Editing an antibody Fv against a CBM20 domain-containing protein

The target was a CBM20 domain-containing protein from Gammaproteobacteria.

Target sequence, whose residues appear below without a chain label: MPASGRRAGSVVTVIVAKYDVGFGNSLYIRGEGAGLSWDTSVLMKNVENDVWVWTTNEMTEGMVSFKFLINDSTEHWSSGDNLSASAGETTTVSPSF

Starting Fv, with heavy chain (HC) and light chain (LC) each numbered sequentially: VH: QVQLVQSGGGVVQPGRSLKLSCLASGYDFGITVTNWVKQRPGRGLEWIGRILQILDTIHYNQDFKDRFTISRDKSKNTLYLQMNSLRPEDTAVYYCARDEEGPIADWGQGTLVTVSS VL: DIQMTQSPSTLSASVGDRVTITCKASENIRNRLSWYQQKPGKAPKLLIYGASSLQTGVPSRFSGSGSGTDFTLTISSLQPDDFATYYCGQYYGYPRTFGQGTKVEVK

Folding the sequences together gives this model.
Amino acid sequence: MPASGRRAGSVVTVIVAKYDVGFGNSLYIRGEGAGLSWDTSVLMKNVENDVWVWTTNEMTEGMVSFKFLINDSTEHWSSGDNLSASAGETTTVSPSF
Amino acid sequence: QVQLVQSGGGVVQPGRSLKLSCLASGYDFGITVTNWVKQRPGRGLEWIGRILQILDTIHYNQDFKDRFTISRDKSKNTLYLQMNSLRPEDTAVYYCARDEEGPIADWGQGTLVTVSS
Amino acid sequence: DIQMTQSPSTLSASVGDRVTITCKASENIRNRLSWYQQKPGKAPKLLIYGASSLQTGVPSRFSGSGSGTDFTLTISSLQPDDFATYYCGQYYGYPRTFGQGTKVEVK
């Protein structure tokens, strides 16, 4: 039973950040939509040295707005404008800091 | 709970081809790295290659690149190892195995391939 | 390619013994080293990741140490269930590579 990531009216939304934060460091995501918060970070999953992933199956439509933080430090936000990702899509970005 | 169920092995003659399957089940967004690993008796573990499913990118061990192809069917949540021009030294157990944020952590049960006249 | 060299290749031991297996990498792999246990007819089982972190469900008699190029797996008091072949593997670079294995067998 492929229970996770598929239900009537639900889709899997994926955000991929390509960035090598260096040994001992981690990438976090904050934002708005799908349970994200600008006040509370979510630790991203490090699937390869420079590949970080956040996923949700809570979105059926709409968008999330987001940015990244190194080591949950508000002094190390990704640069530039807020990024966006659409429900059901894989959004891949290469952030700068 | 992720499980990796393998199939497609058997006894084949040298020079023939064989396609191994690895079915992932349980909750899986297709965001993991999945590897193929060869084990000959007495030779230990030998990494064949991996697919990073979210980016649909494949990295091969150069020793296998000429004869072996990794592919997937996203709709069936299945990974494949296509093995061509098989030789007696390809006789081995073949594992598909998933990373858990770095190390290979979840292993399928293994598929025996025997290449014999 | 990063070569992984285990020693010894075979180790005879008795229940209760302290067992030490070493693994040497041909270049600095930081802490990106894992240890696996394999019994005949079964898939490898992850014991240790990050050189020293114990995988969930693995008994505490197993421990790992080291960083850089030199790594050690220790079984503090060998149990009957621990007779098996052990492999180190590196996940610092591609291709991923494994040590040749250490068979721990009954003395």

Every structure and every effect on binding described here was predicted by computation, not measured.

The first variant combined LC N31G with LC R32Y, and predicted binding was much stronger. LC N31 had rested against F23, while LC R32 only grazed it. The glycine gave up most of that packing, but the new tyrosine lay against F23 and N49 and hydrogen bonded to the F23 backbone. An aromatic ring tipped with a hydroxyl plausibly suited this partly greasy, partly polar patch, though neither edit was tested alone. Both went into the working design.

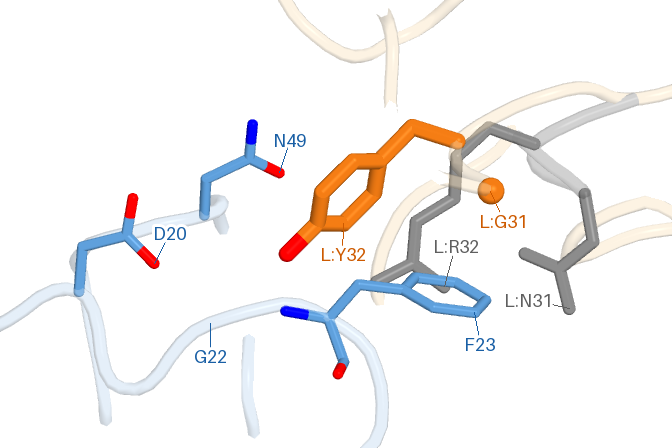
LC R32Y and LC N31G, with old side chains in gray, new ones in orange, and target residues D20, G22, F23 and N49 in blue. Each close-up shows one of several predicted models, with close polar atoms joined by dashes; some don't hold up in repeat predictions, and the text doesn't count them.

HC D99F with LC Y92S weakened predicted binding, so the working design stayed as it was. HC D99 had brushed V47, and the phenylalanine found no lasting partner. The serine lost the hydrogen bond from the LC Y92 backbone to N49. Salt bridges appeared from HC E100 to K45 and LC R30 to D20, but apparently did not offset the losses, which included HC E101's bond to N46 and LC Y94's packing against E48.

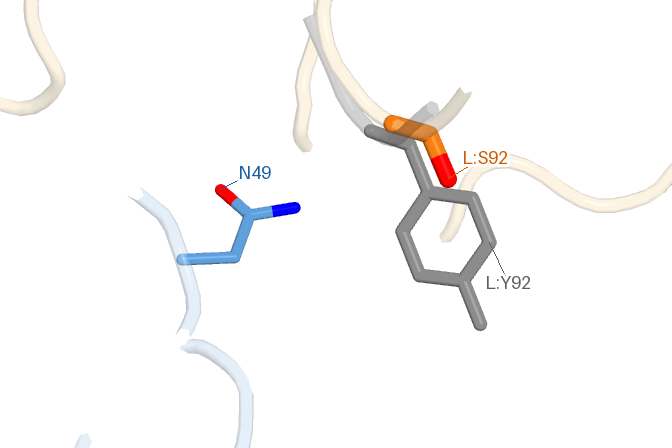
LC Y92S beside target residue N49.

Pairing HC T57E with HC E101G also gave weaker predicted binding. HC T57 had made no stable contact, whereas the glutamate formed a salt bridge with K18. The glycine still bonded to the N46 backbone through its own backbone, but lost HC E101's packing against K45, and LC Y94 stopped packing against E48. Those losses may have outweighed the new charge pair.

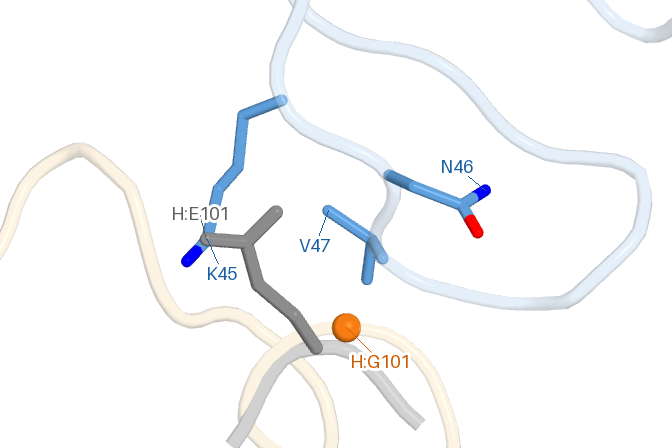
HC E101G with target residues K45, N46 and V47.

When HC E101G came with LC Y94F, predicted binding was much weaker. The edits removed the glutamate that lay against K45 and the hydroxyl of a tyrosine that hydrogen bonded to E48. The Fv could not be placed reliably on the target, so there were no new contacts to interpret.

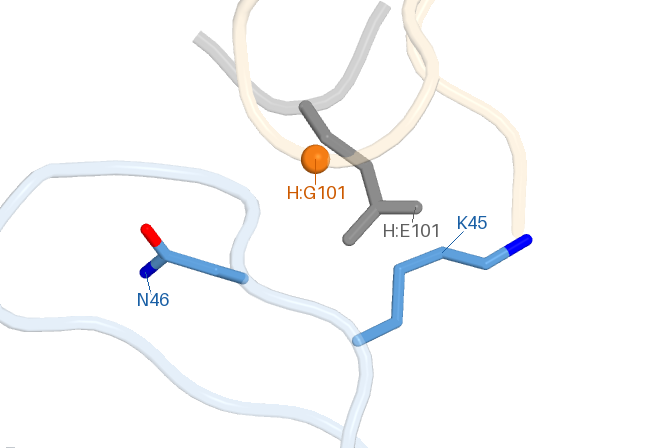
HC E101G with target residues K45 and N46.

LC R30S plus LC Y32E made predicted binding much weaker. Both original residues had packed against F23. The serine hardly reached it, and the glutamate kept that packing but lost the backbone hydrogen bond and the contact with N49. Shorter, polar side chains probably covered the phenyl ring less well.

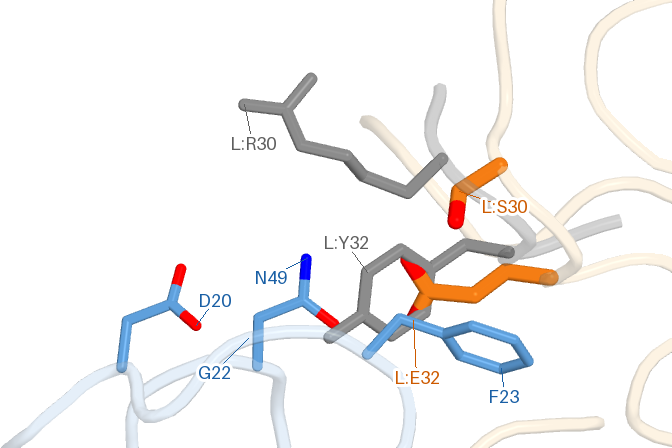
LC Y32E and LC R30S near target residues D20, G22, F23 and N49.

The variant carrying HC R50P and LC Y92L was predicted to bind much more weakly. HC R50 had formed a salt bridge with E48, and the LC Y92 backbone had bonded to N49. No dependable model of the complex emerged. Proline could not replace the positive charge and may also have distorted the start of CDR-H2.

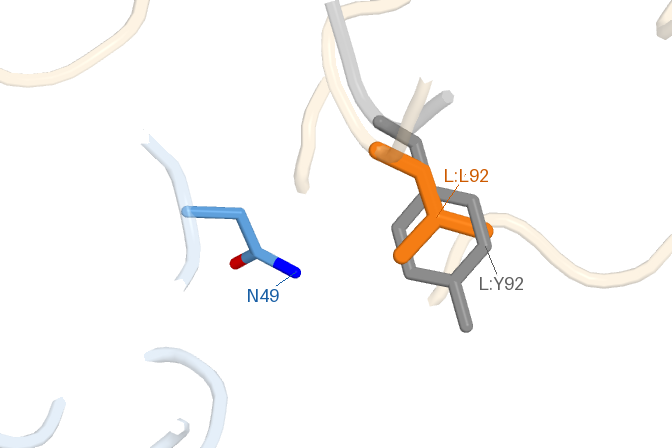
LC Y92L with target residue N49.

With HC I54V and LC G31T, predicted binding was again much weaker. HC I54 had covered V14 and V53 on the target's strands, and the smaller valine met V16 instead. The threonine gained packing against F23, but neighboring LC Y32 lost its bond to the F23 backbone and its contact with N49. The glycine may have been giving that tyrosine room to settle, although the HC edit could also explain the result.

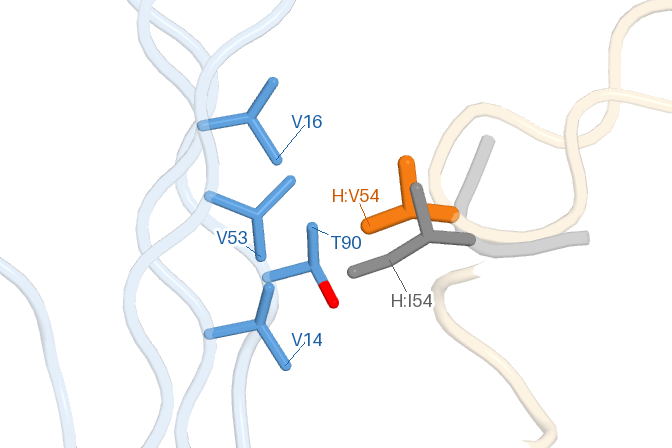
HC I54V among target residues V14, V16, V53 and T90.

HC T57E together with LC Y94F gave stronger predicted binding, and both edits joined the working design. The glutamate again turned an idle position into a salt bridge with K18. The phenylalanine lost the tyrosine's hydrogen bond and most of its contact with E48, and HC D99 now sat near E48, acid beside acid. The salt bridge looked the likelier source of the gain. Each edit had earlier fared worse alongside HC E101G, which cast suspicion on that glycine.

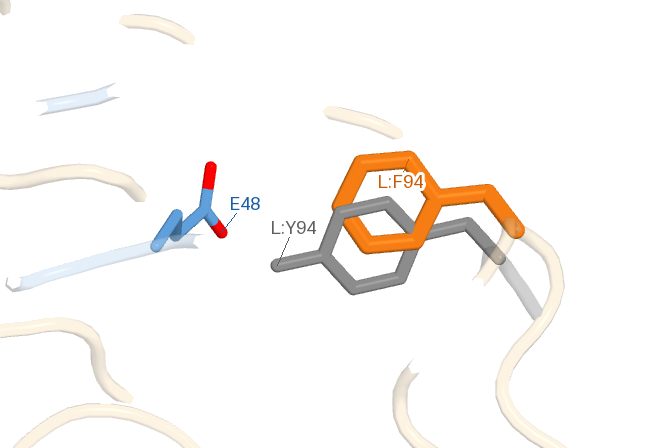
LC Y94F beside target residue E48.

Combining HC I54V and HC E101G left predicted binding much weaker than that of the updated working design. There, HC I54 spanned V14 and V16, but the valine held only V16. The glycine lost the packing against K45 and merely skimmed N46 and V47, while LC R30 came off F23. Trimming both side chains seemed to leave too little surface in contact.

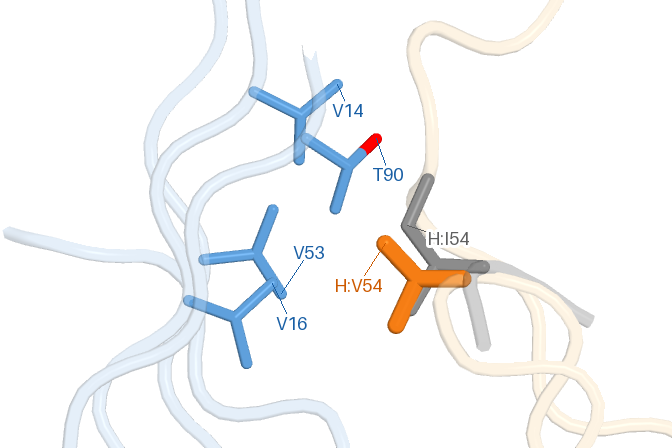
HC I54V with target residues V14, V16, V53 and T90.

Next came HC R50N with HC D99I, for which predicted binding was much weaker. The asparagine reduced the salt bridge with E48 to a hydrogen bond. The isoleucine removed the acid near E48 but made only glancing contact with V47. LC R96 picked up a salt bridge to E48 and HC V33 packed against V47, yet these did not rescue the variant, suggesting that it mattered where the positive charge came from.

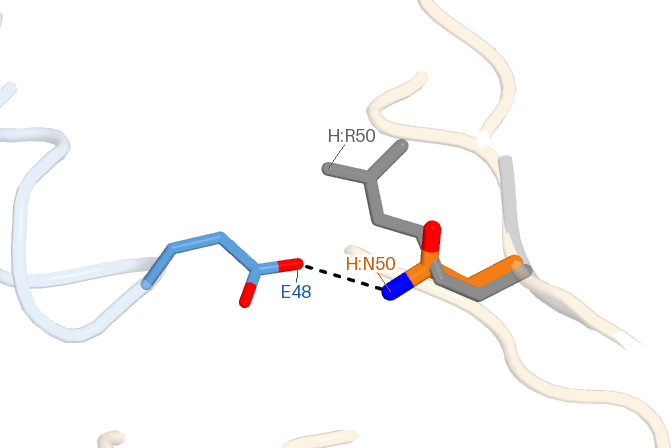
HC R50N beside target residue E48.

LC Y91R and LC Y92F left predicted binding about the same, and were not carried forward. Both positions kept their backbone hydrogen bonds to N49, and the arginine added another bond to it with no evident benefit. Because these contacts ran through the binder's main chain, the side chains probably had some freedom to vary.

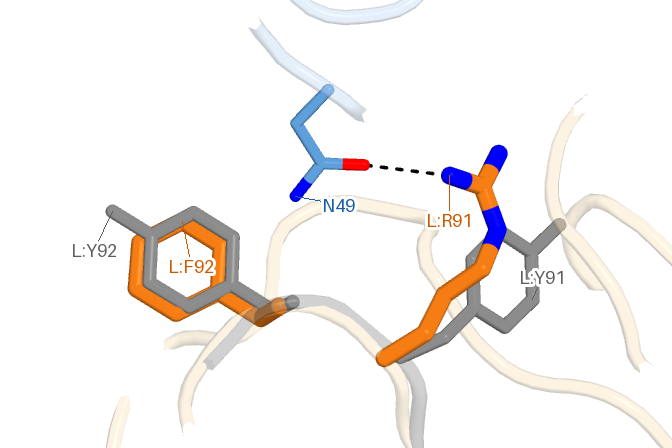
LC Y91R and LC Y92F near target residue N49.

For HC L55Y with LC Y91F, the prediction was much weaker binding. HC L55 had leaned on V16, and LC Y91 had bonded to N49 through its backbone. The variant's position on the target was too uncertain to read. Since arginine had been tolerated in place of LC Y91, crowding by the new HC tyrosine was a reasonable but unconfirmed explanation.

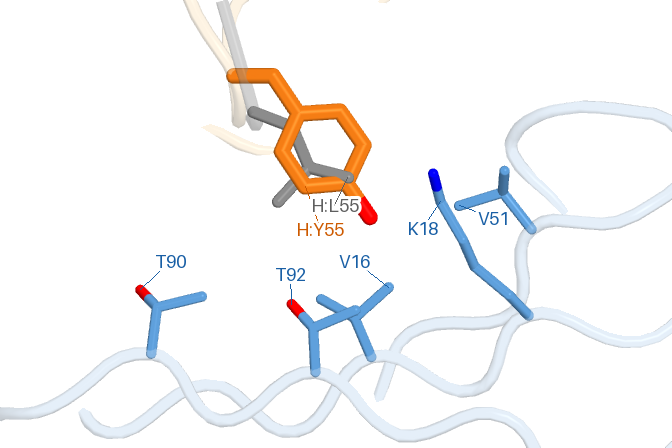
HC L55Y with target residues V16, K18, V51, T90 and T92.

HC I31V and LC Y32L greatly weakened predicted binding. The valine touched V53, where the isoleucine had lain against K45. The leucine kept none of the tyrosine's contacts with F23 and N49, and the backbone bond from LC Y91 to N49 went too. Hydrophobicity alone appeared insufficient to replace LC Y32.

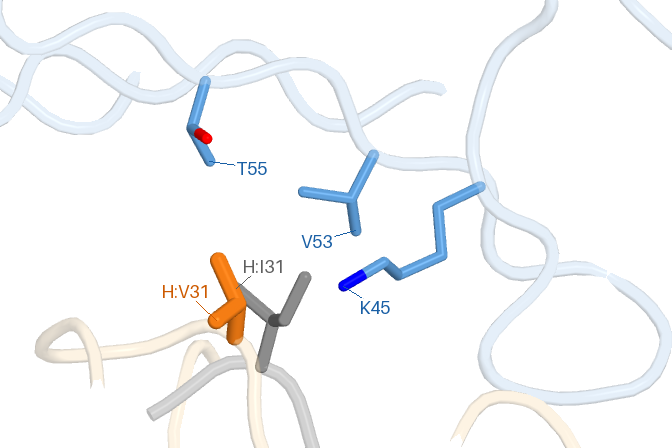
HC I31V near target residues K45, V53 and T55.

Putting HC R50A with LC Y32Q produced much weaker predicted binding. This removed both the arginine paired with E48 and the ring that bridged F23 and N49. No trustworthy bound arrangement was found, and the cost could not be divided between the edits.

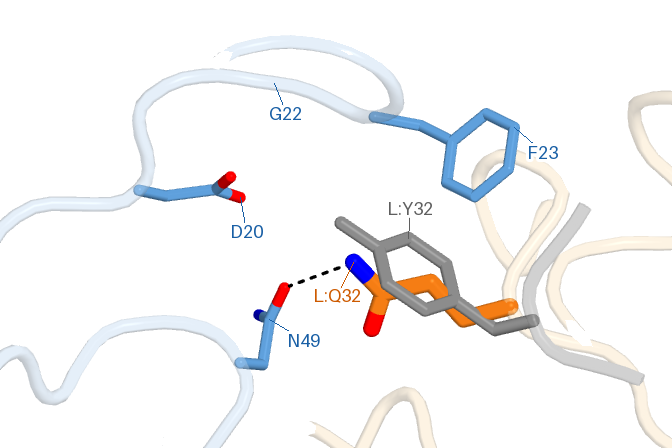
LC Y32Q with target residues D20, G22, F23 and N49.

After HC E57S and LC R30G, predicted binding was much weaker. Neither new residue held on to the target, so the K18 salt bridge and the arginine's packing against F23 both vanished, as did LC Y91's backbone bond to N49. Both sites seemed to need a long side chain to reach their partners.

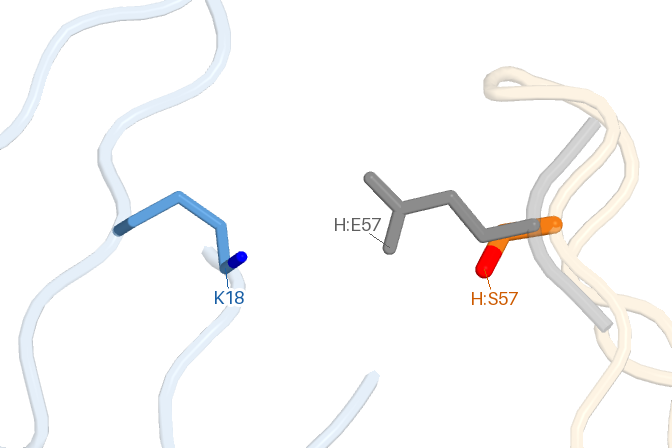
HC E57S with target residue K18.

HC R50L plus HC I54E was predicted to bind far more weakly. Leucine could not pair with E48 as the arginine had, and glutamate put a charge where isoleucine had covered V14 and V16. Both were plausible chemical mismatches, but the modelled complex was too uncertain to confirm either.

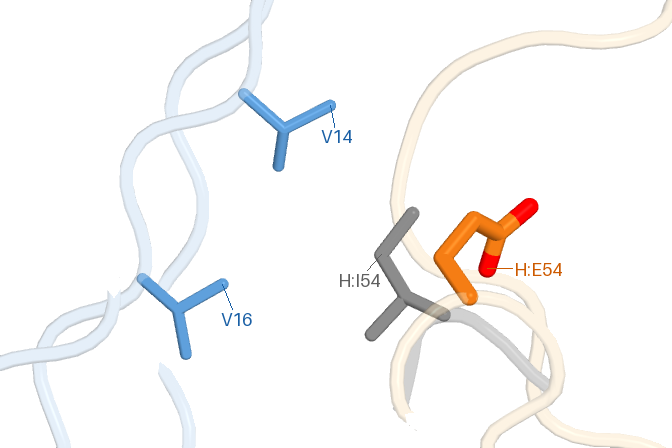
HC I54E with target residues V14 and V16.

The best design overall carried LC N31G, LC R32Y, HC T57E and LC Y94F. Its predicted binding was much stronger than that of the starting Fv, and its interface was modelled with moderate confidence.

Final sequence: VH: QVQLVQSGGGVVQPGRSLKLSCLASGYDFGITVTNWVKQRPGRGLEWIGRILQILDEIHYNQDFKDRFTISRDKSKNTLYLQMNSLRPEDTAVYYCARDEEGPIADWGQGTLVTVSS VL: DIQMTQSPSTLSASVGDRVTITCKASENIRGYLSWYQQKPGKAPKLLIYGASSLQTGVPSRFSGSGSGTDFTLTISSLQPDDFATYYCGQYYGFPRTFGQGTKVEVK

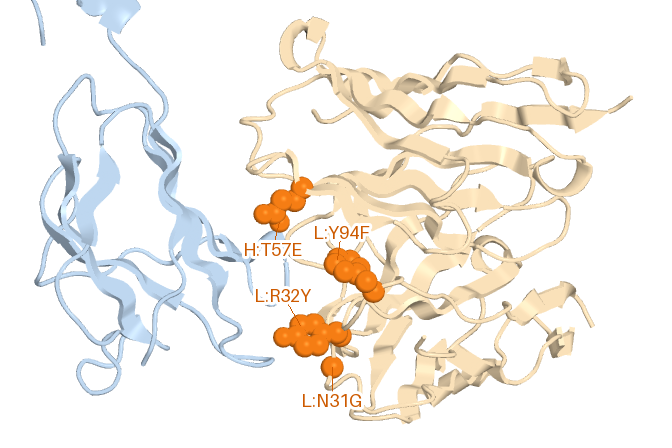
The whole final complex, with the target in pale blue, the binder in pale orange, and side chains that differ from the start as orange spheres.

Taken together, the predictions favored a binder that covered the loop residues F23 and N49 with a tyrosine at LC 32, flanked by glycine at LC 31 and a long arginine at LC 30. They also favored backbone hydrogen bonds from LC 91 and LC 92 to N49, which survived some changes between large side chains. On the strands, they favored matched charges, with arginine at HC 50 for E48 and glutamate at HC 57 for K18. Aliphatic side chains at HC 52, HC 54 and HC 55 covered the patch of V14, V16 and V51, while HC I31 and HC E101 lay against K45.

The predictions argued against replacing HC R50, putting a nonaromatic residue at LC 32, shortening LC R30, cutting HC E101 to glycine, and shrinking or charging HC I54, and more tentatively against a bulky ring at HC 55. Every variant carried two edits, so these preferences remained inferences, firmest where different substitutions at one position all accompanied weaker predicted binding, as at HC R50 and LC Y32.